# Fitting a minibinder to a glutathione peroxidase from Caldimonas brevitalea

The site on this glutathione peroxidase posed an awkward chemical problem: a few hydrophobic side chains lay among exposed strands and a long loop rich in lysine and arginine. A binder had to cover the greasy parts while compensating any polar groups it stripped of water.

Target sequence: MPDRLSIDPKSPHHIAAVFQHEVAIRFNGKERFDVEEYCISEGWIRVPAGKTLDRKGKPLMIKLKGKVEASYK

Starting 90-residue minibinder: SSSGESAMSPEQFEEFKVHLAEVKGQSESDQRDTLAEIFRDHPEYFEDIVEALSEVGFSRSLVAEVLREVGVADPAEAEAVLDRYFSRSG

The predicted pose of the binder on its target:
Amino acid sequence: MPDRLSIDPKSPHHIAAVFQHEVAIRFNGKERFDVEEYCISEGWIRVPAGKTLDRKGKPLMIKLKGKVEASYK
Amino acid sequence: SSSGESAMSPEQFEEFKVHLAEVKGQSESDQRDTLAEIFRDHPEYFEDIVEALSEVGFSRSLVAEVLREVGVADPAEAEAVLDRYFSRSG
Repeated sequence: MPDRLSIDPKSPHHIAAVFQHEVAIRFNGKERFDVEEYCISEGWIRVPAGKTLDRKGKPLMIKLKGKVEASYK
Repeated sequence: SSSGESAMSPEQFEEFKVHLAEVKGQSESDQRDTLAEIFRDHPEYFEDIVEALSEVGFSRSLVAEVLREVGVADPAEAEAVLDRYFSRSG
């Protein structure tokens, strides 16, 4: 698994080949399904704080610091 | 009728607090790092973030330390906002 990965196709950290597989992301030992970007070496995940969008049409994105693990299923 | 005074809608604010509760369950080191990133990434929500942190139950001293490290607001402004939302009971 790459050290850093984003689901956003416009991100420089998007790797289309990875998304040909099912991916599991764990944060502090718990699997998460809301991760839009992660970095293992820096130890964070980026998640939306809910589905509500601001006036600019963007969700509030929060970077949570902690232990990140990524694997193929 | 009236437009909201804060940058966050009530729904965003409640969702944000749920995520802050998750942060509060982490080590103090991870809490400081996460809060610092939130303040850096969302300076437009500065007061909303401080209010949410007070409502979730973060310590005033931790939040003050984070604000000093981040430098988003000058020290006098940071103290004023902390005093506004972190009431000193007694």

All structures and effects on binding here were computed, not measured. Each mutant was compared with the parent sequence, the best design up to that point.

## 1. F16Q and I38V

The F16Q/I38V mutant was predicted to bind worse and was dropped. Binder Phe16, on helix 1, had rested against target Leu60 and Ile62, and binder Ile38, on helix 2, against the same Ile62. Making one polar and shortening the other probably weakened this hydrophobic cluster, though no reliable pose emerged to show it.

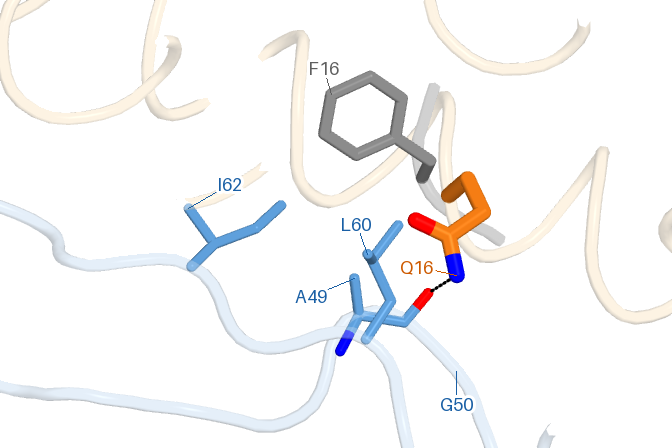
F16Q, with the old side chain gray, the new one orange and target Ala49, Gly50, Leu60 and Ile62 blue. Dashes in these pictures mark polar contacts in a single prediction; a bond that most other predictions lack is treated as absent in the text.

## 2. E15I and H42L

For E15I with H42L, the computed call was tighter binding. On binder helix 1, Ile15 touched target Ala49, where glutamate had touched Gly50. Binder loop residue Leu42 kept the histidine's contact with target Leu60 but lost its hydrogen bond to the Met61 backbone. Either mutation may have improved nonpolar packing, and both were kept.

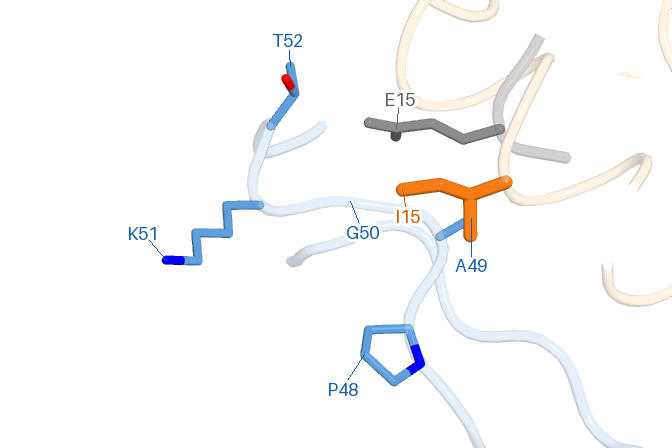
E15I beside target Ala49, Gly50 and Thr52.

## 3. Q12V and H19G

With Q12V and H19G, predicted binding fell sharply, and the parent sequence stayed. On binder helix 1, Gln12 had lain against target Thr52 and Leu60, while His19 had covered Val47 and Ile62 and hydrogen-bonded to the Pro48 backbone. The mutant could not be placed confidently. Both replacements have less reach and tend to destabilize helices.

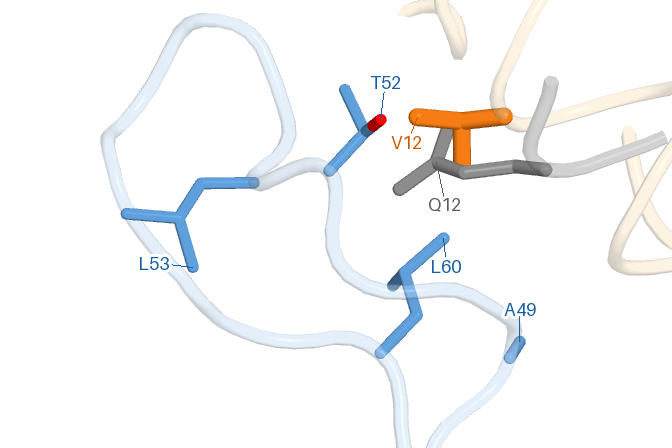
Q12V near target Thr52, Leu53 and Leu60.

## 4. I15R and E44D

The I15R/E44D mutant was expected to bind more tightly and became the parent sequence. Binder Arg15 spanned target Ala49 and Gly50, where isoleucine had reached only Ala49, and binder Glu11 gained a hydrogen bond to the target's Thr52 backbone. Binder loop position 44 had no stable contact before or after, making arginine's long side chain the likelier, though unproven, cause.

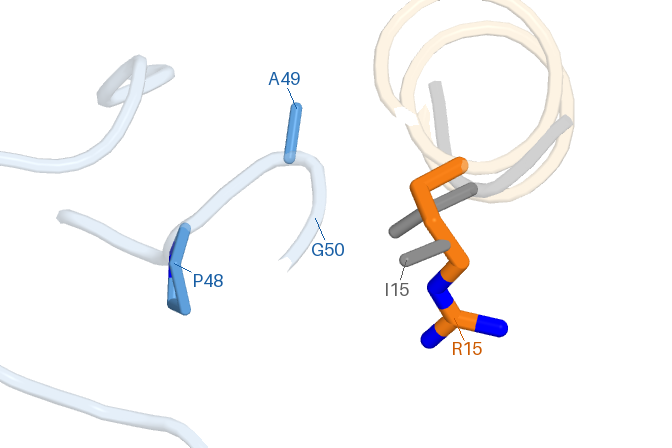
I15R beside target Pro48, Ala49 and Gly50.

## 5. Q12E and T34S

Q12E with T34S greatly weakened modelled binding and was discarded. Binder Gln12 had met target Thr52 and Leu60; Thr34, on binder helix 2, had contacted target Leu64 and Lys65 and hydrogen-bonded to the latter's backbone. No trustworthy pose resulted. Burying a charge or losing threonine's methyl group could have been responsible.

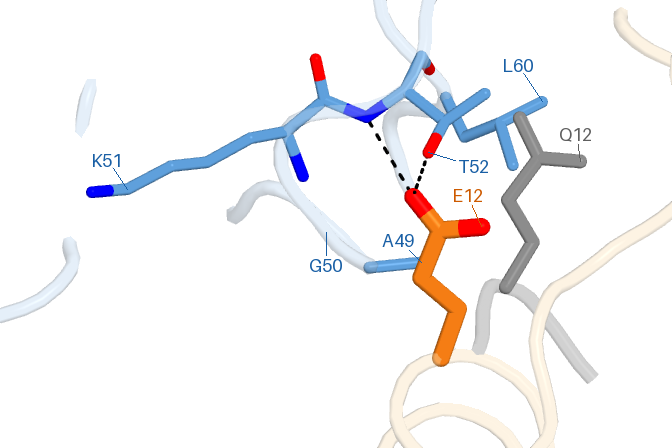
Q12E near target Lys51, Thr52 and Leu60.

## 6. M8L and L42H

Taken together, M8L and L42H were predicted to bind less tightly, so neither was kept. Both binder loop positions still touched target Leu60, and His42 regained its bond to the target's Met61 backbone. However, binder Glu11 lost its hold on target Gly50, Lys51 and Thr52, which may have outweighed that gain.

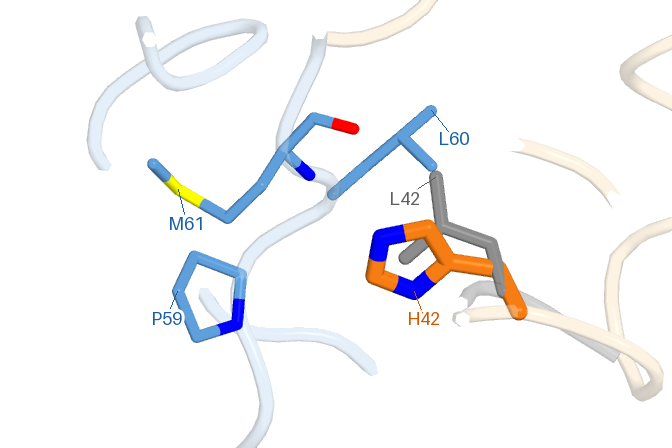
L42H by target Pro59, Leu60 and Met61, with the old binder overlaid on the new pose.

## 7. A7L

The A7L mutant was predicted to bind better and was carried forward. Ala7, in the binder's N-terminal loop, had made no lasting contact. Leucine lay against target Asp54, Arg55 and Lys56, and its backbone hydrogen-bonded to that of Arg55. Binder Glu5 also gained a salt bridge to target Arg55, and binder Ser9 a hydrogen bond to target Thr52. Charged side chains have nonpolar stems, and leucine probably used these to anchor the loop.

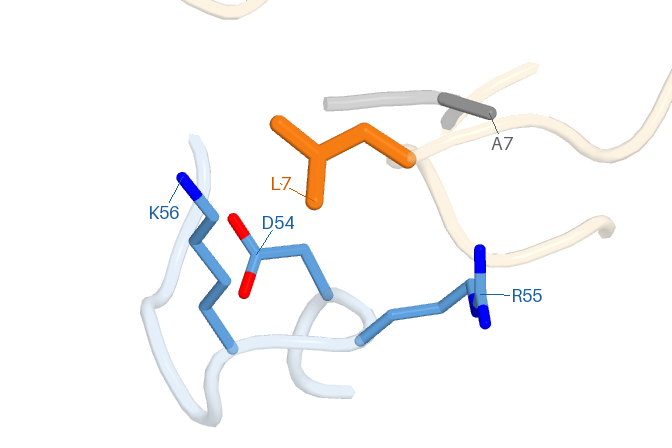
A7L against target Asp54, Arg55 and Lys56.

## 8. E11M and Y45F

The computed verdict on E11M with Y45F was much weaker binding, and both were dropped. Glu11, on binder helix 1, had hydrogen-bonded to the target's Lys51 and Thr52 backbone and to the Thr52 side chain. Binder loop residue Tyr45 had touched target Leu60 and hydrogen-bonded to Asp54. No dependable pose remained, perhaps because both mutations removed hydrogen-bonding oxygens.

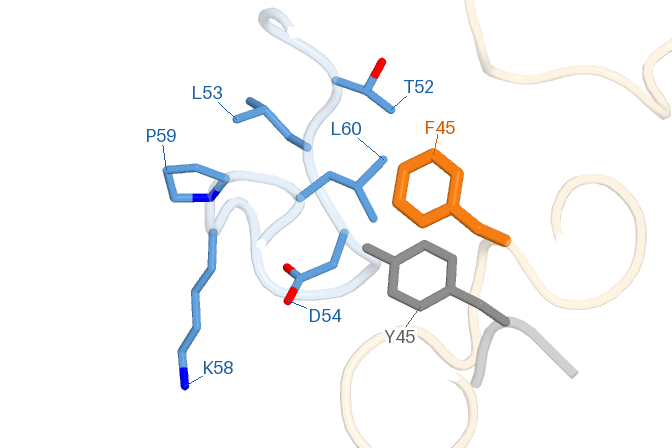
Y45F near target Asp54, Pro59 and Leu60.

## 9. S9A and E37D

With S9A and E37D, predicted binding went down steeply, and the parent sequence stood. Binder Ala9 touched target Thr52 but lacked serine's hydroxyl for the hydrogen bond. On binder helix 2, the shorter Asp37 still met target Lys63 but lost glutamate's salt bridge. Keeping contact apparently could not replace these polar bonds, though their separate worth was unknown.

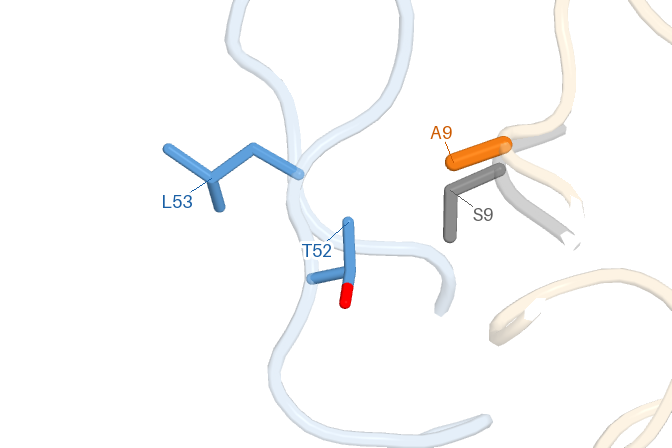
S9A beside target Thr52 and Leu53.

## 10. T34E

The T34E mutant was expected to bind far less tightly and was rejected. Binder Thr34 had fitted against target Leu64 and bonded to the Lys65 backbone, whereas glutamate only grazed Lys63 and Lys65. Binder Gln12 and His19 also lost hydrogen bonds to the target backbone. A compact hydroxyl-bearing residue seemed to suit this strand better than a negative charge, despite the nearby lysines.

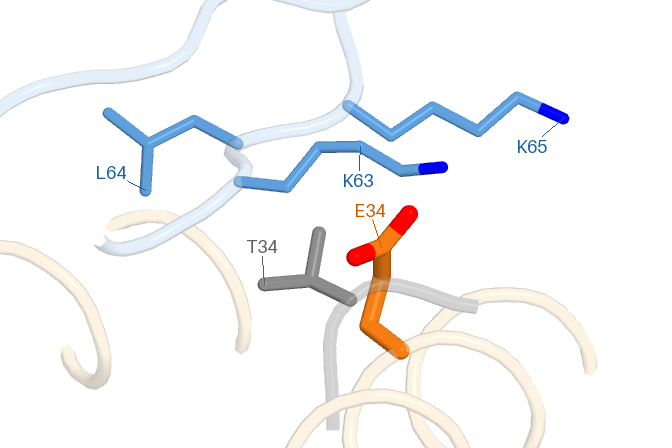
T34E by target Lys63, Leu64 and Lys65.

## 11. L7V and L42K

L7V with L42K cut modelled binding severely, and neither was retained. Binder Val7 lost leucine's hold on target Asp54, Arg55 and Lys56, and binder Glu5 lost its salt bridge. Like alanine, valine seemed too short. Binder Lys42 still touched target Leu60, but its charge may have been unwelcome on this basic surface.

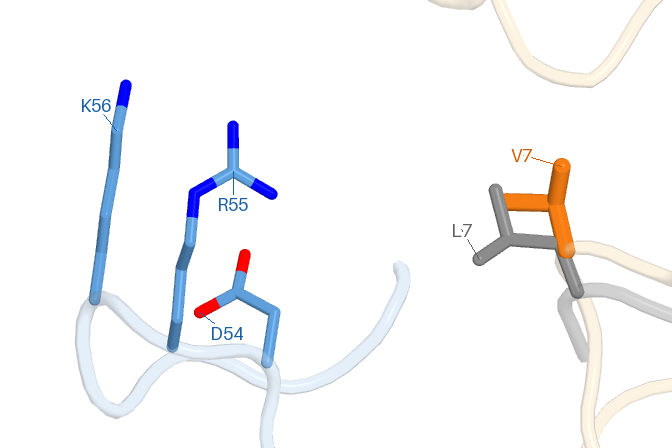
L7V near target Asp54, Arg55 and Lys56.

## 12. S9L and E11Q

As a pair, S9L and E11Q were predicted to bind far less tightly and were set aside. Binder Leu9 touched target Arg55 in place of serine's bond to Thr52. Binder Gln11 barely reached target Thr52, losing glutamate's hydrogen bonds, and binder Leu7 slipped off target Asp54 and Arg55. An amide may be a poorer acceptor here than a carboxylate, although Leu9 could also have displaced the loop.

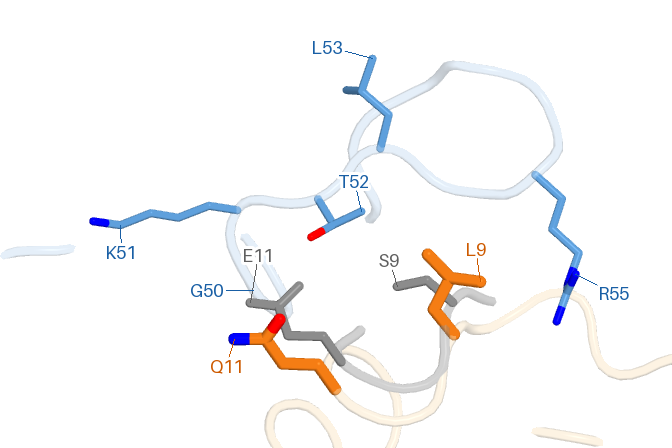
E11Q and S9L near target Lys51, Thr52 and Arg55.

## 13. E5S and E11R

The E5S/E11R mutant was predicted to bind much worse and was not kept. Binder Ser5 gave up the salt bridge to target Arg55, and binder Arg11 merely brushed Thr52. Binder Leu7 also lost contacts with the target loop. Arginine cannot accept hydrogen bonds as glutamate does, and both mutations removed negative charge facing a positive loop.

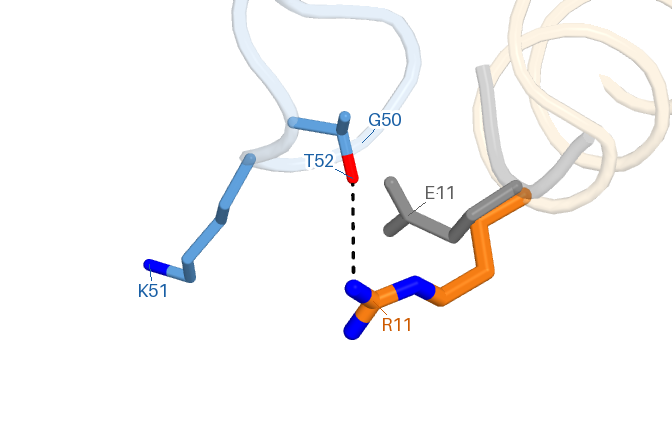
E11R beside target Gly50, Lys51 and Thr52.

## 14. E22L

For E22L, the computed call was a large drop in binding, leaving the parent sequence unchanged. Glu22, on binder helix 1, had formed a salt bridge with target Arg32, which leucine scarcely touched. Binder Gln12 and Phe16 also lost packing against target Thr52 and Leu60, respectively. The charge pair probably helped hold the whole helix in place.

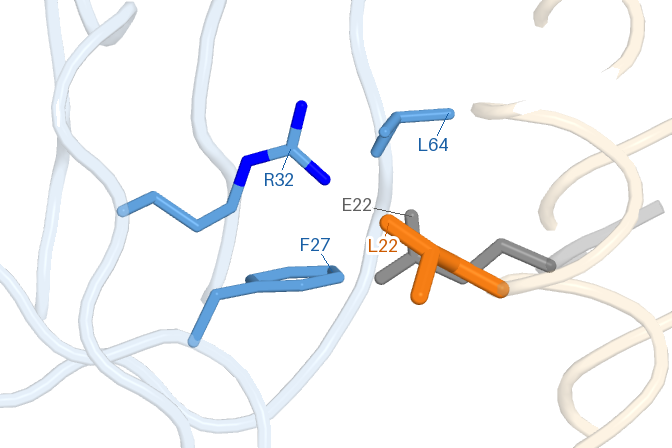
E22L near target Phe27, Arg32 and Leu64.

## 15. S2N and H19L

With S2N and H19L, predicted binding went up, and both entered the parent sequence. Binder Leu19 kept histidine's contacts with target Val47, Ala49 and Ile62 while giving up the bond to the Pro48 backbone. Binder Ile38 regained contact with target Ile62, and binder Asp44 paired with target Lys56. Binder loop position 2 had no stable contact either way, so leucine's fit to the hydrophobic patch was the more plausible cause.

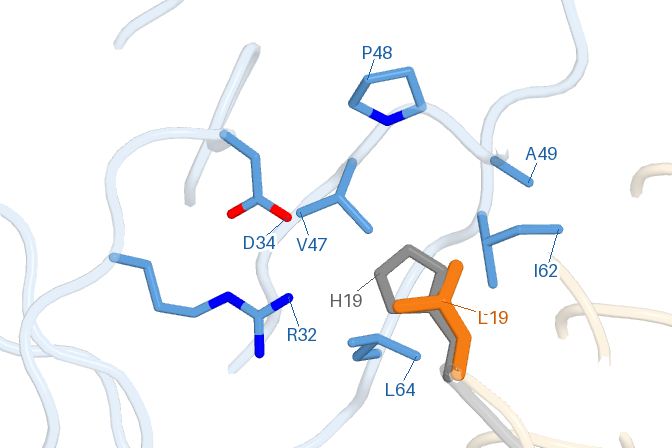
H19L among target Val47, Pro48, Ala49 and Ile62.

## 16. Q12E and L42H

The Q12E/L42H mutant was expected to bind far less tightly and was rejected. Binder Gln12 had hydrogen-bonded to the backbone of target Thr52, Asp54 and Lys58. In a shifted pose, Glu12 instead bonded to target Lys51 and Thr52, as binder Glu11 had. Binder His42 bonded to the target's Met61 backbone, but binder Glu5 and Leu7 let go of target Arg55. Glutamate cannot donate hydrogen bonds as glutamine does, which may have pulled the helix out of register.

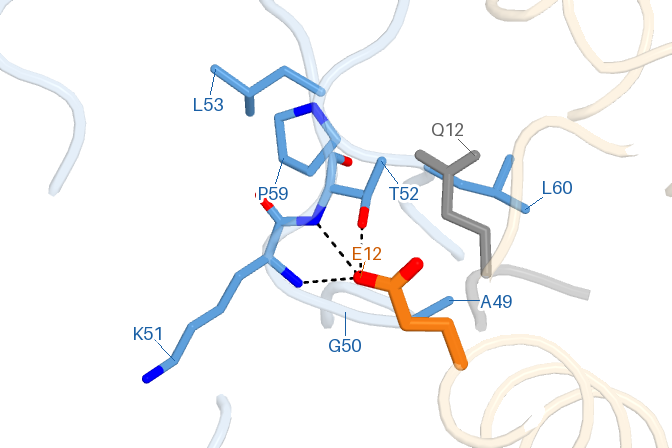
Q12E near target Gly50, Lys51, Thr52 and Leu60.

## The resulting design

The best design was mutant 15, carrying S2N, A7L, E15R, H19L, H42L and E44D. It had a confidently modelled interface and was predicted to bind far better than the start.

Final sequence: SNSGESLMSPEQFERFKVLLAEVKGQSESDQRDTLAEIFRDLPDYFEDIVEALSEVGFSRSLVAEVLREVGVADPAEAEAVLDRYFSRSG

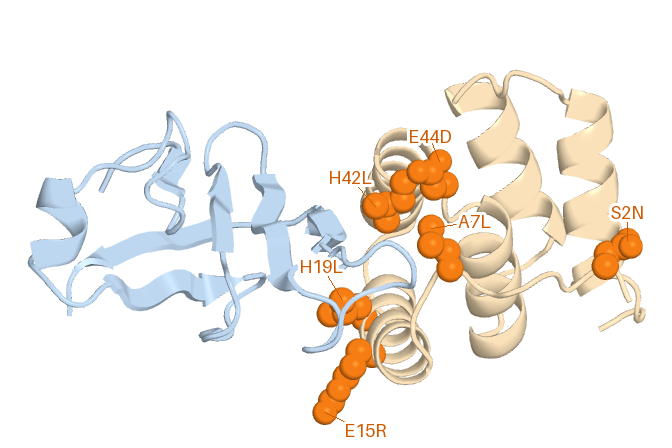
The final complex, with the target pale blue, the binder pale orange and side chains that differ from the start as orange spheres.

## What the predictions favored

The predictions favored hydrophobic cover for the target's Val47, Ala49, Leu60 and Ile62, supplied by binder Phe16, Leu19, Ile38 and Leu42. Along the target's long loop, they favored leucine's reach at binder position 7, arginine's length at 15, and specific polar groups: hydroxyls at Ser9 and Tyr45, a carboxylate at Glu11 and an amide at Gln12. Elsewhere, binder Glu22 and Glu37 paired with target Arg32 and Lys63, and compact binder Thr34 bonded to the target's Lys65 backbone.

They disfavored shrinking the hydrophobic residues, stripping those polar groups, and placing glutamate at binder position 12 or 34 merely because the target is basic. Only A7L, E22L and T34E were tested alone, so the other preferences remained inferences from paired mutations.